# An antibody Fv against a Cro/Cl family regulator

A surface where leucines lie beside lysines and arginine poses a chemical problem: a binder has to cover hydrocarbon without stranding the neighboring charges. The target here, a Cro/Cl family transcriptional regulator from Burkholderiales, offers such a site, built from helices and their adjoining loops. Every structure and binding verdict below comes from computation, and none from experiment.

Target sequence: MNRQHPIDRAVTLLGISQGKLGALLGVTKAAVGQWKQEGRRVPAEHCPKIEKLTRGQVRCEELNDRVDWGYLRNNSSGHDWR

Starting Fv: VH: QVQLQQSDAELVKPGASVKISCKASGYNFTLYDMHWVKQKPEQGLEWIGYINPKNGNTKYNEKFKGKATLTADKSSSTAYMQLNSLTSEDSAVYFCKMFPTAYWGQGTTLTVSS VL: DIVMTQSQKFMSTSLGNRVSVTCKASQNVDFLVAWFQQKPGQSPKTLIYSTQIQGSGVPDRFTGSGSGTDFTLTINNVQSEDLAEYFCQQDNKYPETFGGGTKLEIK

The two are predicted to dock like this:
């Protein structure tokens, strides 16, 4: 139903710009923009911080579907956002 | 312009119940959790819990389980907190707060007095 | 429950000075700390969330820093309207918990 890119949802939820999100992640605004292009993904290293920033409302699974996040959650203590 | 408008102050007797409302406007009510906070001057701020207005899911501080009940009405964009079995310890100002951004309701003063 | 400790209950400063309000968590709260300003008779106003993100309409002179257990709200160029109480809050683990507050007085 929601056609919005998960990065766009994240910045809306946080009330920040895409450039500010980049700064929080240690990357450029342009890099964040490229992650939203068709066929691209948020790099795995940045996904957990975005999930934490949004308190689980934007999940690692929707930011990058090439990582077995289920395996990683089962092998560590993490936040349960349900 | 986001606004959280809470219901008016209440003066109630011990043992009664009260339902405090928080009407949201200026944003999509179902996208953001609604939190509730209790403030007493000498005891500071206490988190009561939250409700997800989209699906009705709640999380409570154990301290307030059985005391507080959180609900939401999507059609009126209004969150509610019911407080039961009131005692003088429930006299406080209660705030709703939108997560994760900066918006707080104006507060509702509850006075429990015989 | 995670205890958030603001060791200074009162602080006094002069206009134009720089002030640092500190908050220590009893356990690691990662970067999930917010700061609120509350003036007498008013509801709290969010200044900072997630350690360093400024709330909407918050002047740039309010900044936040820290990680893990030690967090700081810095107020640069203190103005007369900064007379208020300042609270930290963690939301890394439930229940969410608040610091006891720091009252800032302007000489």
């Amino acid at each position: 139903m929601n056609r919005q890119h998960p990065i766009d949802r994240a910045v809306t939820l946080l009330g920040i710009s895409q450039g500010k999100l980049g700064a929080l992640l240690g990357v450029t605004k342009a890099a964040v923009g490229q992650w939203k292009q068709e066929g691209r993904r948020v790099p795995a290293e940045h996904c957990p911080k975005i999930e934490k920033l949004t308190r689980g409302q934007v999940r690692c699974e929707e930011l990058n579907d090439r990582v077995d996040w289920g395996y990683l959650r089962n092998n560590s203590s993490g936040h349960d956002w349900r | 312009q986001v606004q959280l408008q809470q219901s008016d102050a209440e003066l109630v007797k011990p043992g009664a119940s009260v339902k405090i409302s928080c009407k949201a406007s200026g944003y999509n009510f179902t996208l953001y959790d609604m939190h509730w906070v209790k403030q007493k001057p000498e005891q500071g701020l206490e988190w009561i819990g939250y409700i997800n207005p989209k699906n009705g899911n709640t999380k409570y501080n154990e301290k307030f389980k059985g005391k507080a009940t959180l609900t939401a009405d999507k059609s009126s964009s209004t969150a509610y907190m019911q407080l039961n079995s009131l005692t003088s310890e429930d006299s406080a100002v209660y705030f709703c707060k939108m997560f994760p951004t900066a918006y707080w309701g104006q507060g509702t003063t509850l006075t429990v007095s015989s | 429950d995670i205890v958030m400790t603001q060791s200074q209950k009162f602080m006094s400063t002069s206009l134009g000075n720089r002030v640092s309000v500190t908050c220590k968590a009893s356990q690691n709260v990662d970067f999930l700390v917010a700061w609120f300003q509350q003036k007498p008779g008013q509801s709290p106003k969010t200044l900072i969330y997630s350690t360093q993100i400024q709330g909407s309409g918050v002047p740039d002179r309010f900044t936040g820093s820290g990680s893990g257990t030690d967090f700081t709200l810095t107020i640069n160029n203190v103005q007369s309207e900064d007379l208020a109480e300042y609270f930290c809050q963690q939301d890394n683990k439930y229940p969410e918990t608040f610091g006891g507050g720091t009252k800032l007085e302007i000489k």

Numbering is sequential along each chain. Antibody residues are marked VH or VL, and unmarked residues belong to the target. Each candidate is built on and compared with the working design, the best so far.

## The heavy chain around Arg55 and Gln57

The first candidate is VH Asn28Thr/Phe99Pro. VH Asn28 has no steady contact, while VH Phe99, in CDR-H3, packs on Thr54 and Arg55. Predicted affinity is far lower, and no reliable complex emerges. Proline may distort the loop as well as removing the ring, but without a pose this is conjecture.

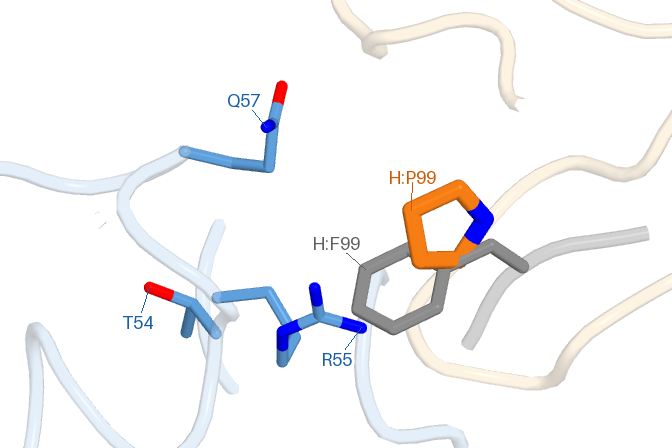
VH Phe99Pro near Thr54, Arg55 and Gln57, with the old side chain gray, the new one orange and target residues blue. Each close-up shows one of several predicted models, with close polar atoms joined by dashes; the text goes by what most predictions agree on, which may be fewer bonds.

Next comes VH Phe99Gln/Pro100Leu with VL Asn92Asp. Beside the phenylalanine, VH Pro100 rests on Leu13, and VL Asn92 makes a backbone hydrogen bond to His79. The set is predicted to boost binding and becomes the working design. VH Gln99 packs on Arg55 and hydrogen-bonds to Gln57, VH Leu100 takes over Thr54 and also meets Arg55, and VL Asp92 keeps the His79 bond. VH Leu31 gains a backbone bond to Gln57. The loop seems to add polar recognition without sacrificing packing, though no substitution can be credited alone.

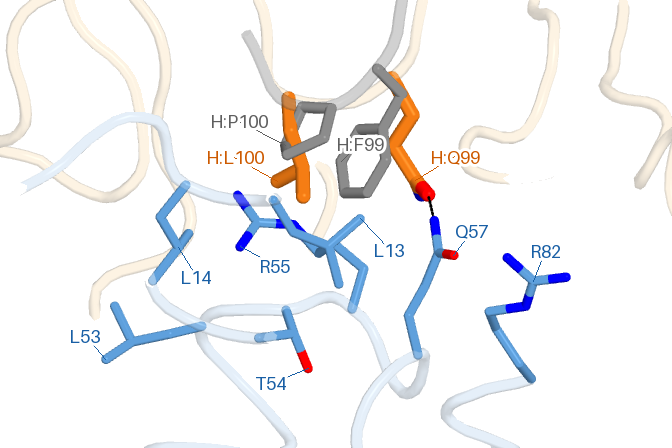
VH Phe99Gln/Pro100Leu with Leu13, Thr54, Arg55 and Gln57.

VH Tyr32Trp/Leu100Met replaces the tyrosine lying on Leu13 and the leucine on Thr54 and Arg55. Predicted affinity is essentially unchanged, so the working design stands. Both keep their partners, with the tryptophan also reaching Gln57 and the methionine Leu14. Broader contact does not necessarily mean a better fit.

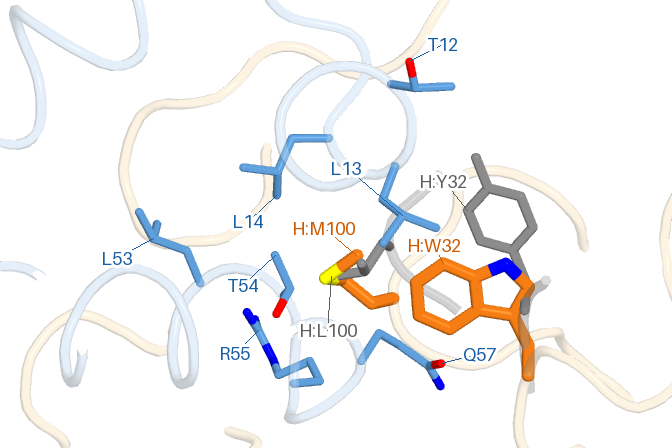
VH Tyr32Trp/Leu100Met with Leu13, Leu14, Thr54, Arg55 and Gln57.

In CDR-H1, VH Leu31Gly/Tyr32Glu alters the residue whose backbone bonds to Gln57 and the ring on Leu13. The predicted effect is neutral, and neither is kept. The glycine only grazes Leu13 and Gln57, and the glutamate Leu13, suggesting that this loop contributes little at this stage.

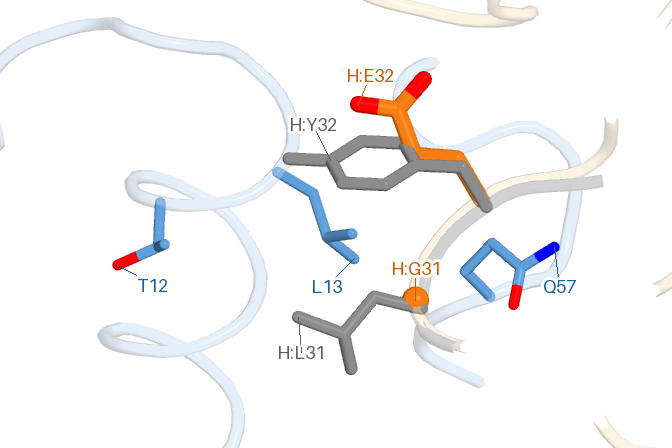
VH Leu31Gly/Tyr32Glu beside Thr12, Leu13 and Gln57.

VH Leu31Lys/Gln99Phe changes both residues that hydrogen-bond to Gln57. This candidate is a poorer predicted binder. The lysine finds no partner, the phenylalanine holds only Arg55, and VH Leu100 slips off Thr54. Since glycine at VH 31 was tolerated, losing the glutamine's amide is a plausible cause, although the lysine's charge could also hurt.

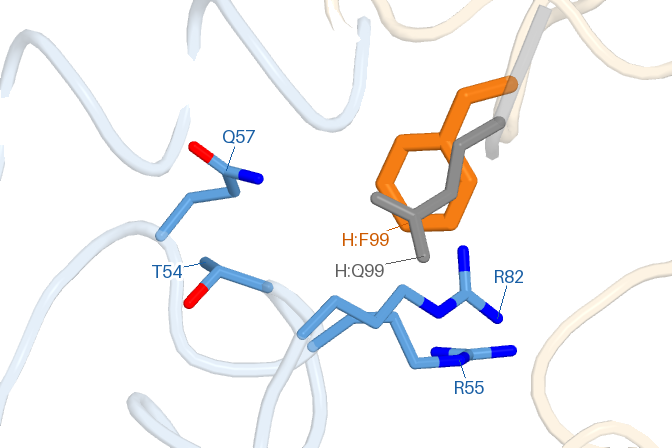
VH Gln99Phe among Thr54, Arg55, Gln57 and Arg82.

## The Leu13 and Leu14 patch

The next candidate joins VH Leu31Met/Thr101Leu to VL Glu96His. VH Leu31 has its backbone bond to Gln57, VH Thr101 just brushes Leu13, and VL Glu96 has no lasting contact. The combination is computed to be favorable, and all three are carried forward. VH Met31 packs on Leu13 and makes backbone bonds to Gln57 and Arg82, VH Leu101 packs on Leu14, and VL His96 remains unengaged. Better hydrophobic cover for the two target leucines is the likeliest explanation.

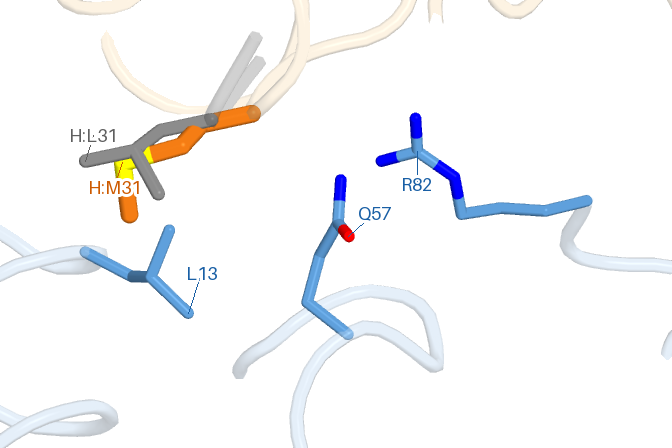
VH Leu31Met with Leu13, Gln57 and Arg82.

## The basic face and the C-terminal tail

VH Tyr32Leu is tried with VL Phe31Gln/Asp92Leu. In the working design, VH Tyr32 packs on Leu13 and bonds to its backbone, VL Phe31 lies across Lys49, Lys52 and Leu53, and VL Asp92 adds a Lys52 salt bridge to its His79 bond. The set is predicted to diminish binding sharply. VH Leu32 retains only packing, VL Gln31 scarcely reaches Lys49, and VL Leu92 is disengaged. The bond from VH Met31 to Gln57 also goes. Lysine stems offer a ring considerable hydrocarbon, which glutamine probably covers poorly, but several losses coincide here.

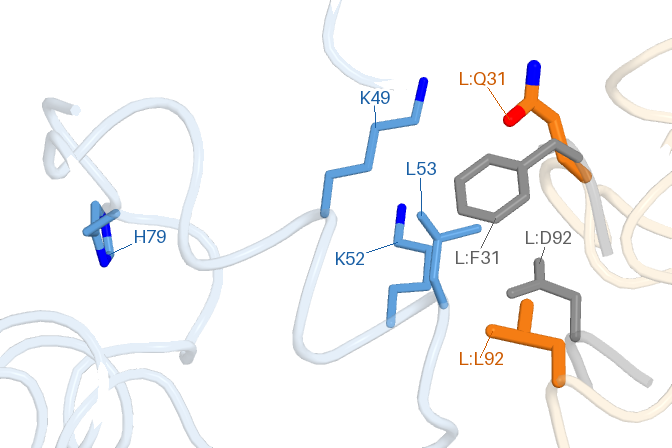
VL Phe31Gln/Asp92Leu facing Lys49, Lys52, Leu53 and His79.

VL Phe31Leu/Ser50Arg/Asp91Arg replaces that same ring and two partners of Arg55: a hydrogen-bonding serine and a salt-bridging aspartate. The predicted effect is strongly negative, with no dependable pose. Placing two arginines beside Arg55 presumably turns attraction into repulsion.

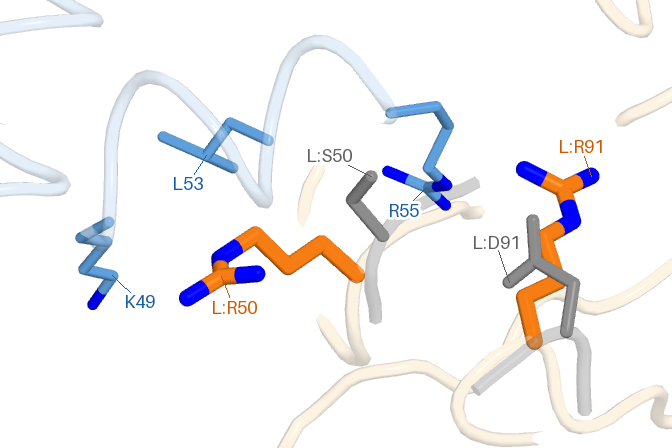
VL Ser50Arg/Asp91Arg laid onto the working design's pose, near Lys49, Leu53 and Arg55.

VH Tyr50His accompanies VL Asp30Gly/Leu32Ala. VH Tyr50 skims Asp80 and Trp81, VL Asp30 packs and forms a salt bridge with Lys52, and VL Leu32 packs on Lys52 and Arg55. Predicted affinity is lower. The histidine and glycine make no steady contact, and the alanine hardly meets Arg55. Lys52 thus loses both a countercharge and hydrophobic cover, the probable cost.

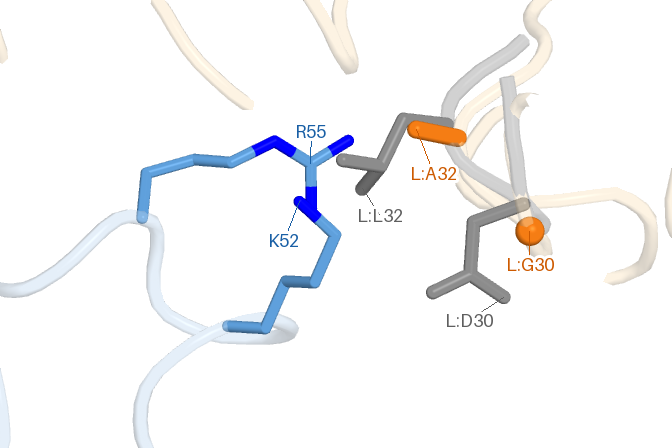
VL Asp30Gly/Leu32Ala next to Lys52 and Arg55.

VH Lys59Leu/Leu101Ile with VL Leu32Ile changes a lysine paired with Asp80, the leucine on Leu14, and the leucine on Lys52 and Arg55. Predicted binding holds level, and the working design is retained. Both isoleucines preserve the packing, while the Asp80 salt bridge disappears. That link to the tail looks dispensable.

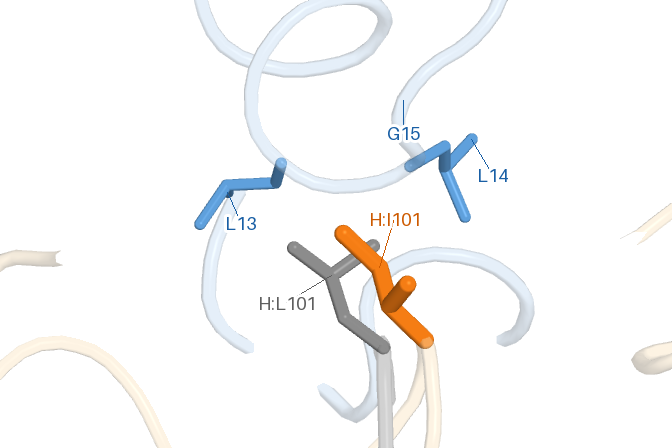
VH Leu101Ile beside Leu13, Leu14 and Gly15.

Next, VH Tyr32His/Leu101Pro and VL Asp92Asn replace partners of Leu13, of Leu14, and of Lys52 and His79, respectively. The result is a much poorer predicted binder. The new residues only graze the target, at Gln57, Leu13 and Lys52 in that order. VH Met31 loses Gln57 and VH Gln99 loses Arg55, despite a new backbone bond from VH Leu100 to Gln57. Uncovering the leucines while removing a charge opposite Lys52 probably loosens both sides of the interface.

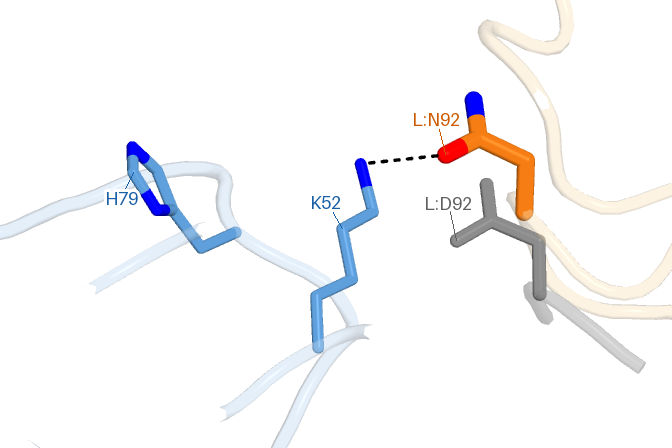
VL Asp92Asn near Lys52 and His79.

VH Thr30Ile/Tyr50Pro comes with VL Leu32Phe. VH Thr30 makes a backbone bond to Arg82, VH Tyr50 lightly touches Asp80 and Trp81, and VL Leu32 sits on Lys52 and Arg55. The combination is computed to be unfavorable. Neither new VH residue engages, and although VL Phe32 keeps both partners, VL Asp92 loses its Lys52 salt bridge. The ring may crowd the lysine, or the proline may disturb CDR-H2.

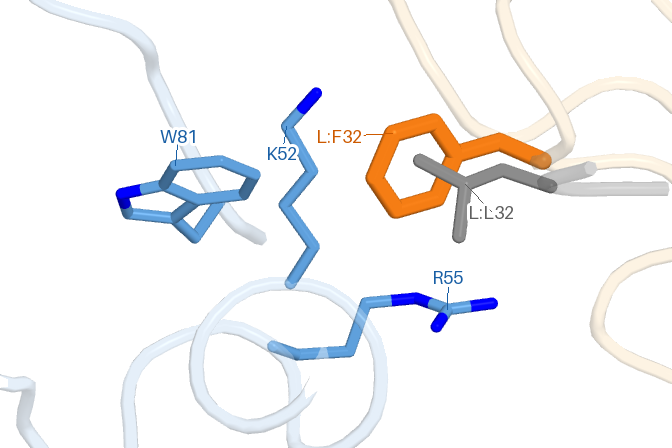
VL Leu32Phe with Lys52, Arg55 and Trp81.

VH Asp33Met/Lys54Arg is paired with VL Leu32Ala. VH Asp33 forms a salt bridge with Arg82, VH Lys54 brushes that residue, and VL Leu32 again covers Lys52 and Arg55. Predicted affinity falls. The methionine skims Gln57, the arginine finds no partner, and VH Leu101 leaves Leu14. The alanine again barely reaches Arg55, so it is probably too short, though the lost salt bridge may share the blame.

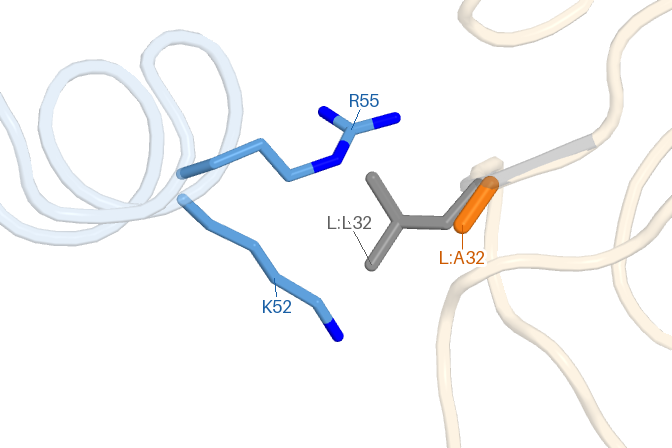
VL Leu32Ala opposite Lys52 and Arg55.

## CDR-H3 and CDR-L2

VH Ala102Gly with VL Thr51Ala trims two residues that have no steady contact with the target. The predicted effect is positive, and both enter the working design. Neither new residue engages the target, so contacts do not explain the gain. The neighboring loop residues may simply settle more easily.

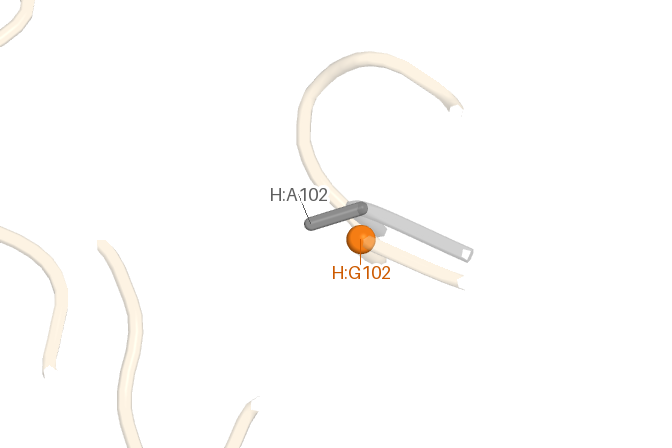
VH Ala102Gly, with no target residue close enough to draw.

VH Gln99Leu/Leu100Tyr with VL Leu32Phe changes three residues that pack on Arg55 and also meet Gln57, Thr54 and Lys52, respectively. Predicted affinity is much lower. VH Tyr100 spreads over Leu13, Leu14, Thr54 and Arg55 and bonds to the Leu53 backbone, and VL Phe32 keeps its packing. However, VH Leu99 cannot hydrogen-bond to Gln57, VH Met31 loses that partner too, and VL Ser50 releases Arg55. The added bulk seems to displace polar contacts that are worth more.

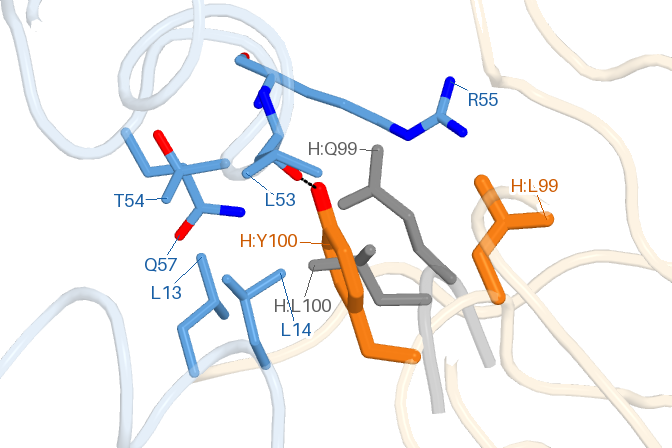
VH Gln99Leu/Leu100Tyr among Leu13, Leu14, Leu53, Thr54, Arg55 and Gln57.

VL Tyr49Asn/Ile53Leu replaces a framework tyrosine bonded to the Leu14 backbone and an isoleucine packed on Ile16 and Leu24. The pair is computed to be about neutral and is not adopted. VL Asn49 bonds to Arg55 instead, VL Leu53 keeps the packing, and VH picks up polar contacts with Asp80 and Arg82. One hydrogen bond may be compensating for another.

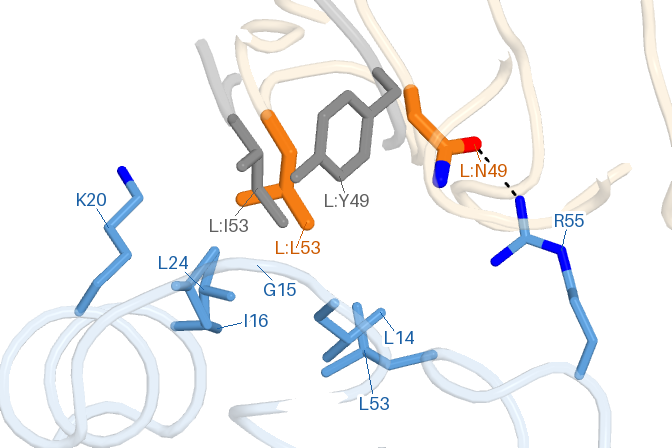
VL Tyr49Asn/Ile53Leu near Leu14, Ile16, Leu24 and Arg55.

## CDR-H1 and the neighboring loops

VH Tyr32Arg with VL Phe31Leu/Ile53Val alters the tyrosine on Leu13, the ring across Lys49, Lys52 and Leu53, and the isoleucine on Ile16 and Leu24. This is predicted to diminish binding greatly. VH Arg32 keeps the bond to the Leu13 backbone but not the packing, VL Val53 holds only Ile16, and VL Leu31 leaves both lysines for Leu24 and Leu53. VH Met31 loses Leu13 and Gln57, and VL Lys93 ends up near the like-charged Lys52. Hydrophobicity alone seems insufficient at VL 31, though the substitution is not isolated.

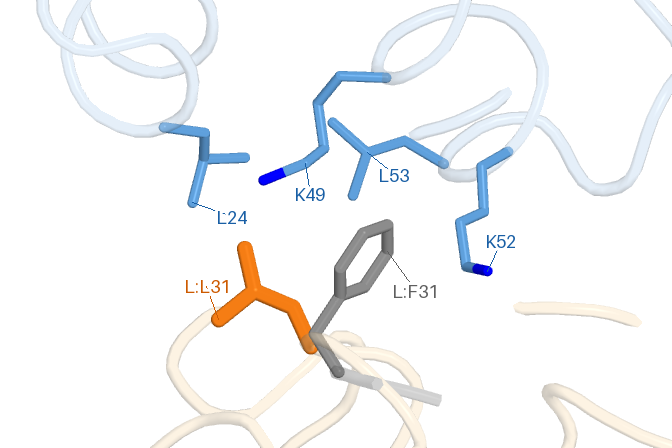
VL Phe31Leu with Leu24, Lys49, Lys52 and Leu53.

VH Asn28Thr/Gln99Thr with VL His96Trp changes two residues without steady contacts, plus the glutamine serving Arg55 and Gln57. The candidate is computed to be strongly unfavorable. None of the new residues engages, VH Met31 loses Gln57, and VL Ile53 loses Ile16, while new contacts elsewhere, to Thr12, Leu14 and His79, do not compensate. Threonine is polar but probably too short to do the glutamine's job.

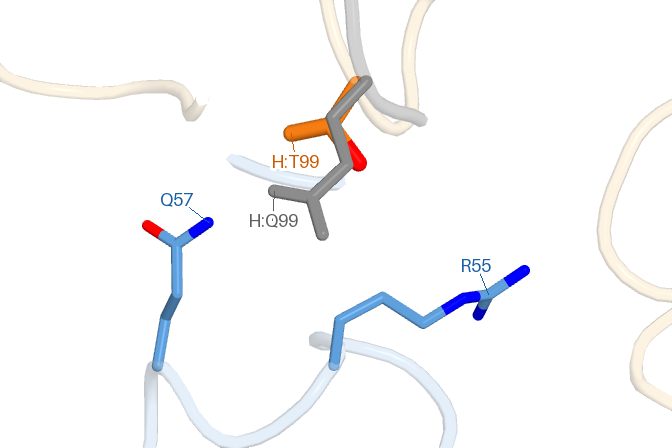
VH Gln99Thr facing Arg55 and Gln57.

## What the site asks of a binder

The best design carries VH Leu31Met/Phe99Gln/Pro100Leu/Thr101Leu/Ala102Gly and VL Thr51Ala/Asn92Asp/Glu96His. It is a far better predicted binder than the starting Fv, with a confidently modelled interface.

Final Fv: VH: QVQLQQSDAELVKPGASVKISCKASGYNFTMYDMHWVKQKPEQGLEWIGYINPKNGNTKYNEKFKGKATLTADKSSSTAYMQLNSLTSEDSAVYFCKMQLLGYWGQGTTLTVSS VL: DIVMTQSQKFMSTSLGNRVSVTCKASQNVDFLVAWFQQKPGQSPKTLIYSAQIQGSGVPDRFTGSGSGTDFTLTINNVQSEDLAEYFCQQDDKYPHTFGGGTKLEIK

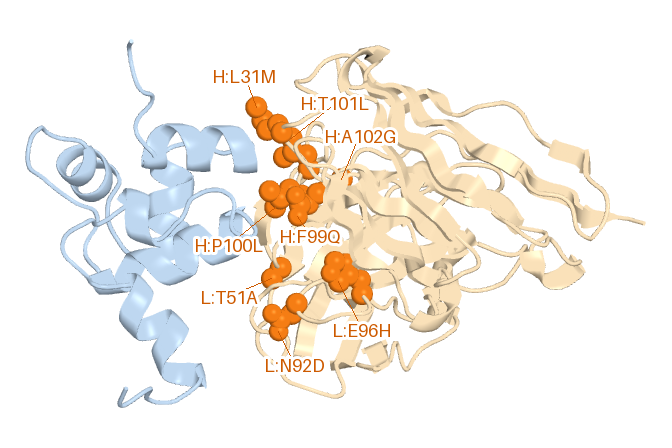
The final complex, with the target pale blue, the binder pale orange and side chains that differ from the start as orange spheres.

The predictions favor hydrophobic cover for Leu13 and Leu14, supplied by VH Met31, VH Tyr32 and leucine or isoleucine at VH 101. For Thr54 and Arg55 they favor leucine or methionine at VH 100, beside a glutamine at VH 99 that can both pack on Arg55 and hydrogen-bond to Gln57. An aliphatic residue at VL 53 covers Ile16 and Leu24.

On the basic face, they favor meeting both stem and charge: phenylalanine at VL 31, leucine or isoleucine at VL 32, aspartates at VL 30 and VL 92 for Lys52, and VL Asp91 with VL Ser50 for Arg55. Small residues at VH 102 and VL 51 help as a pair, for reasons that remain unclear.

Most of these preferences are inferred from combined substitutions. With that caution, the predictions argue against positive charge beside Arg55, stripping acids from around Lys52, replacing VH Gln99 or VL Phe31, putting alanine or phenylalanine at VL 32, and adding bulk at the expense of the hydrogen bonds to Gln57.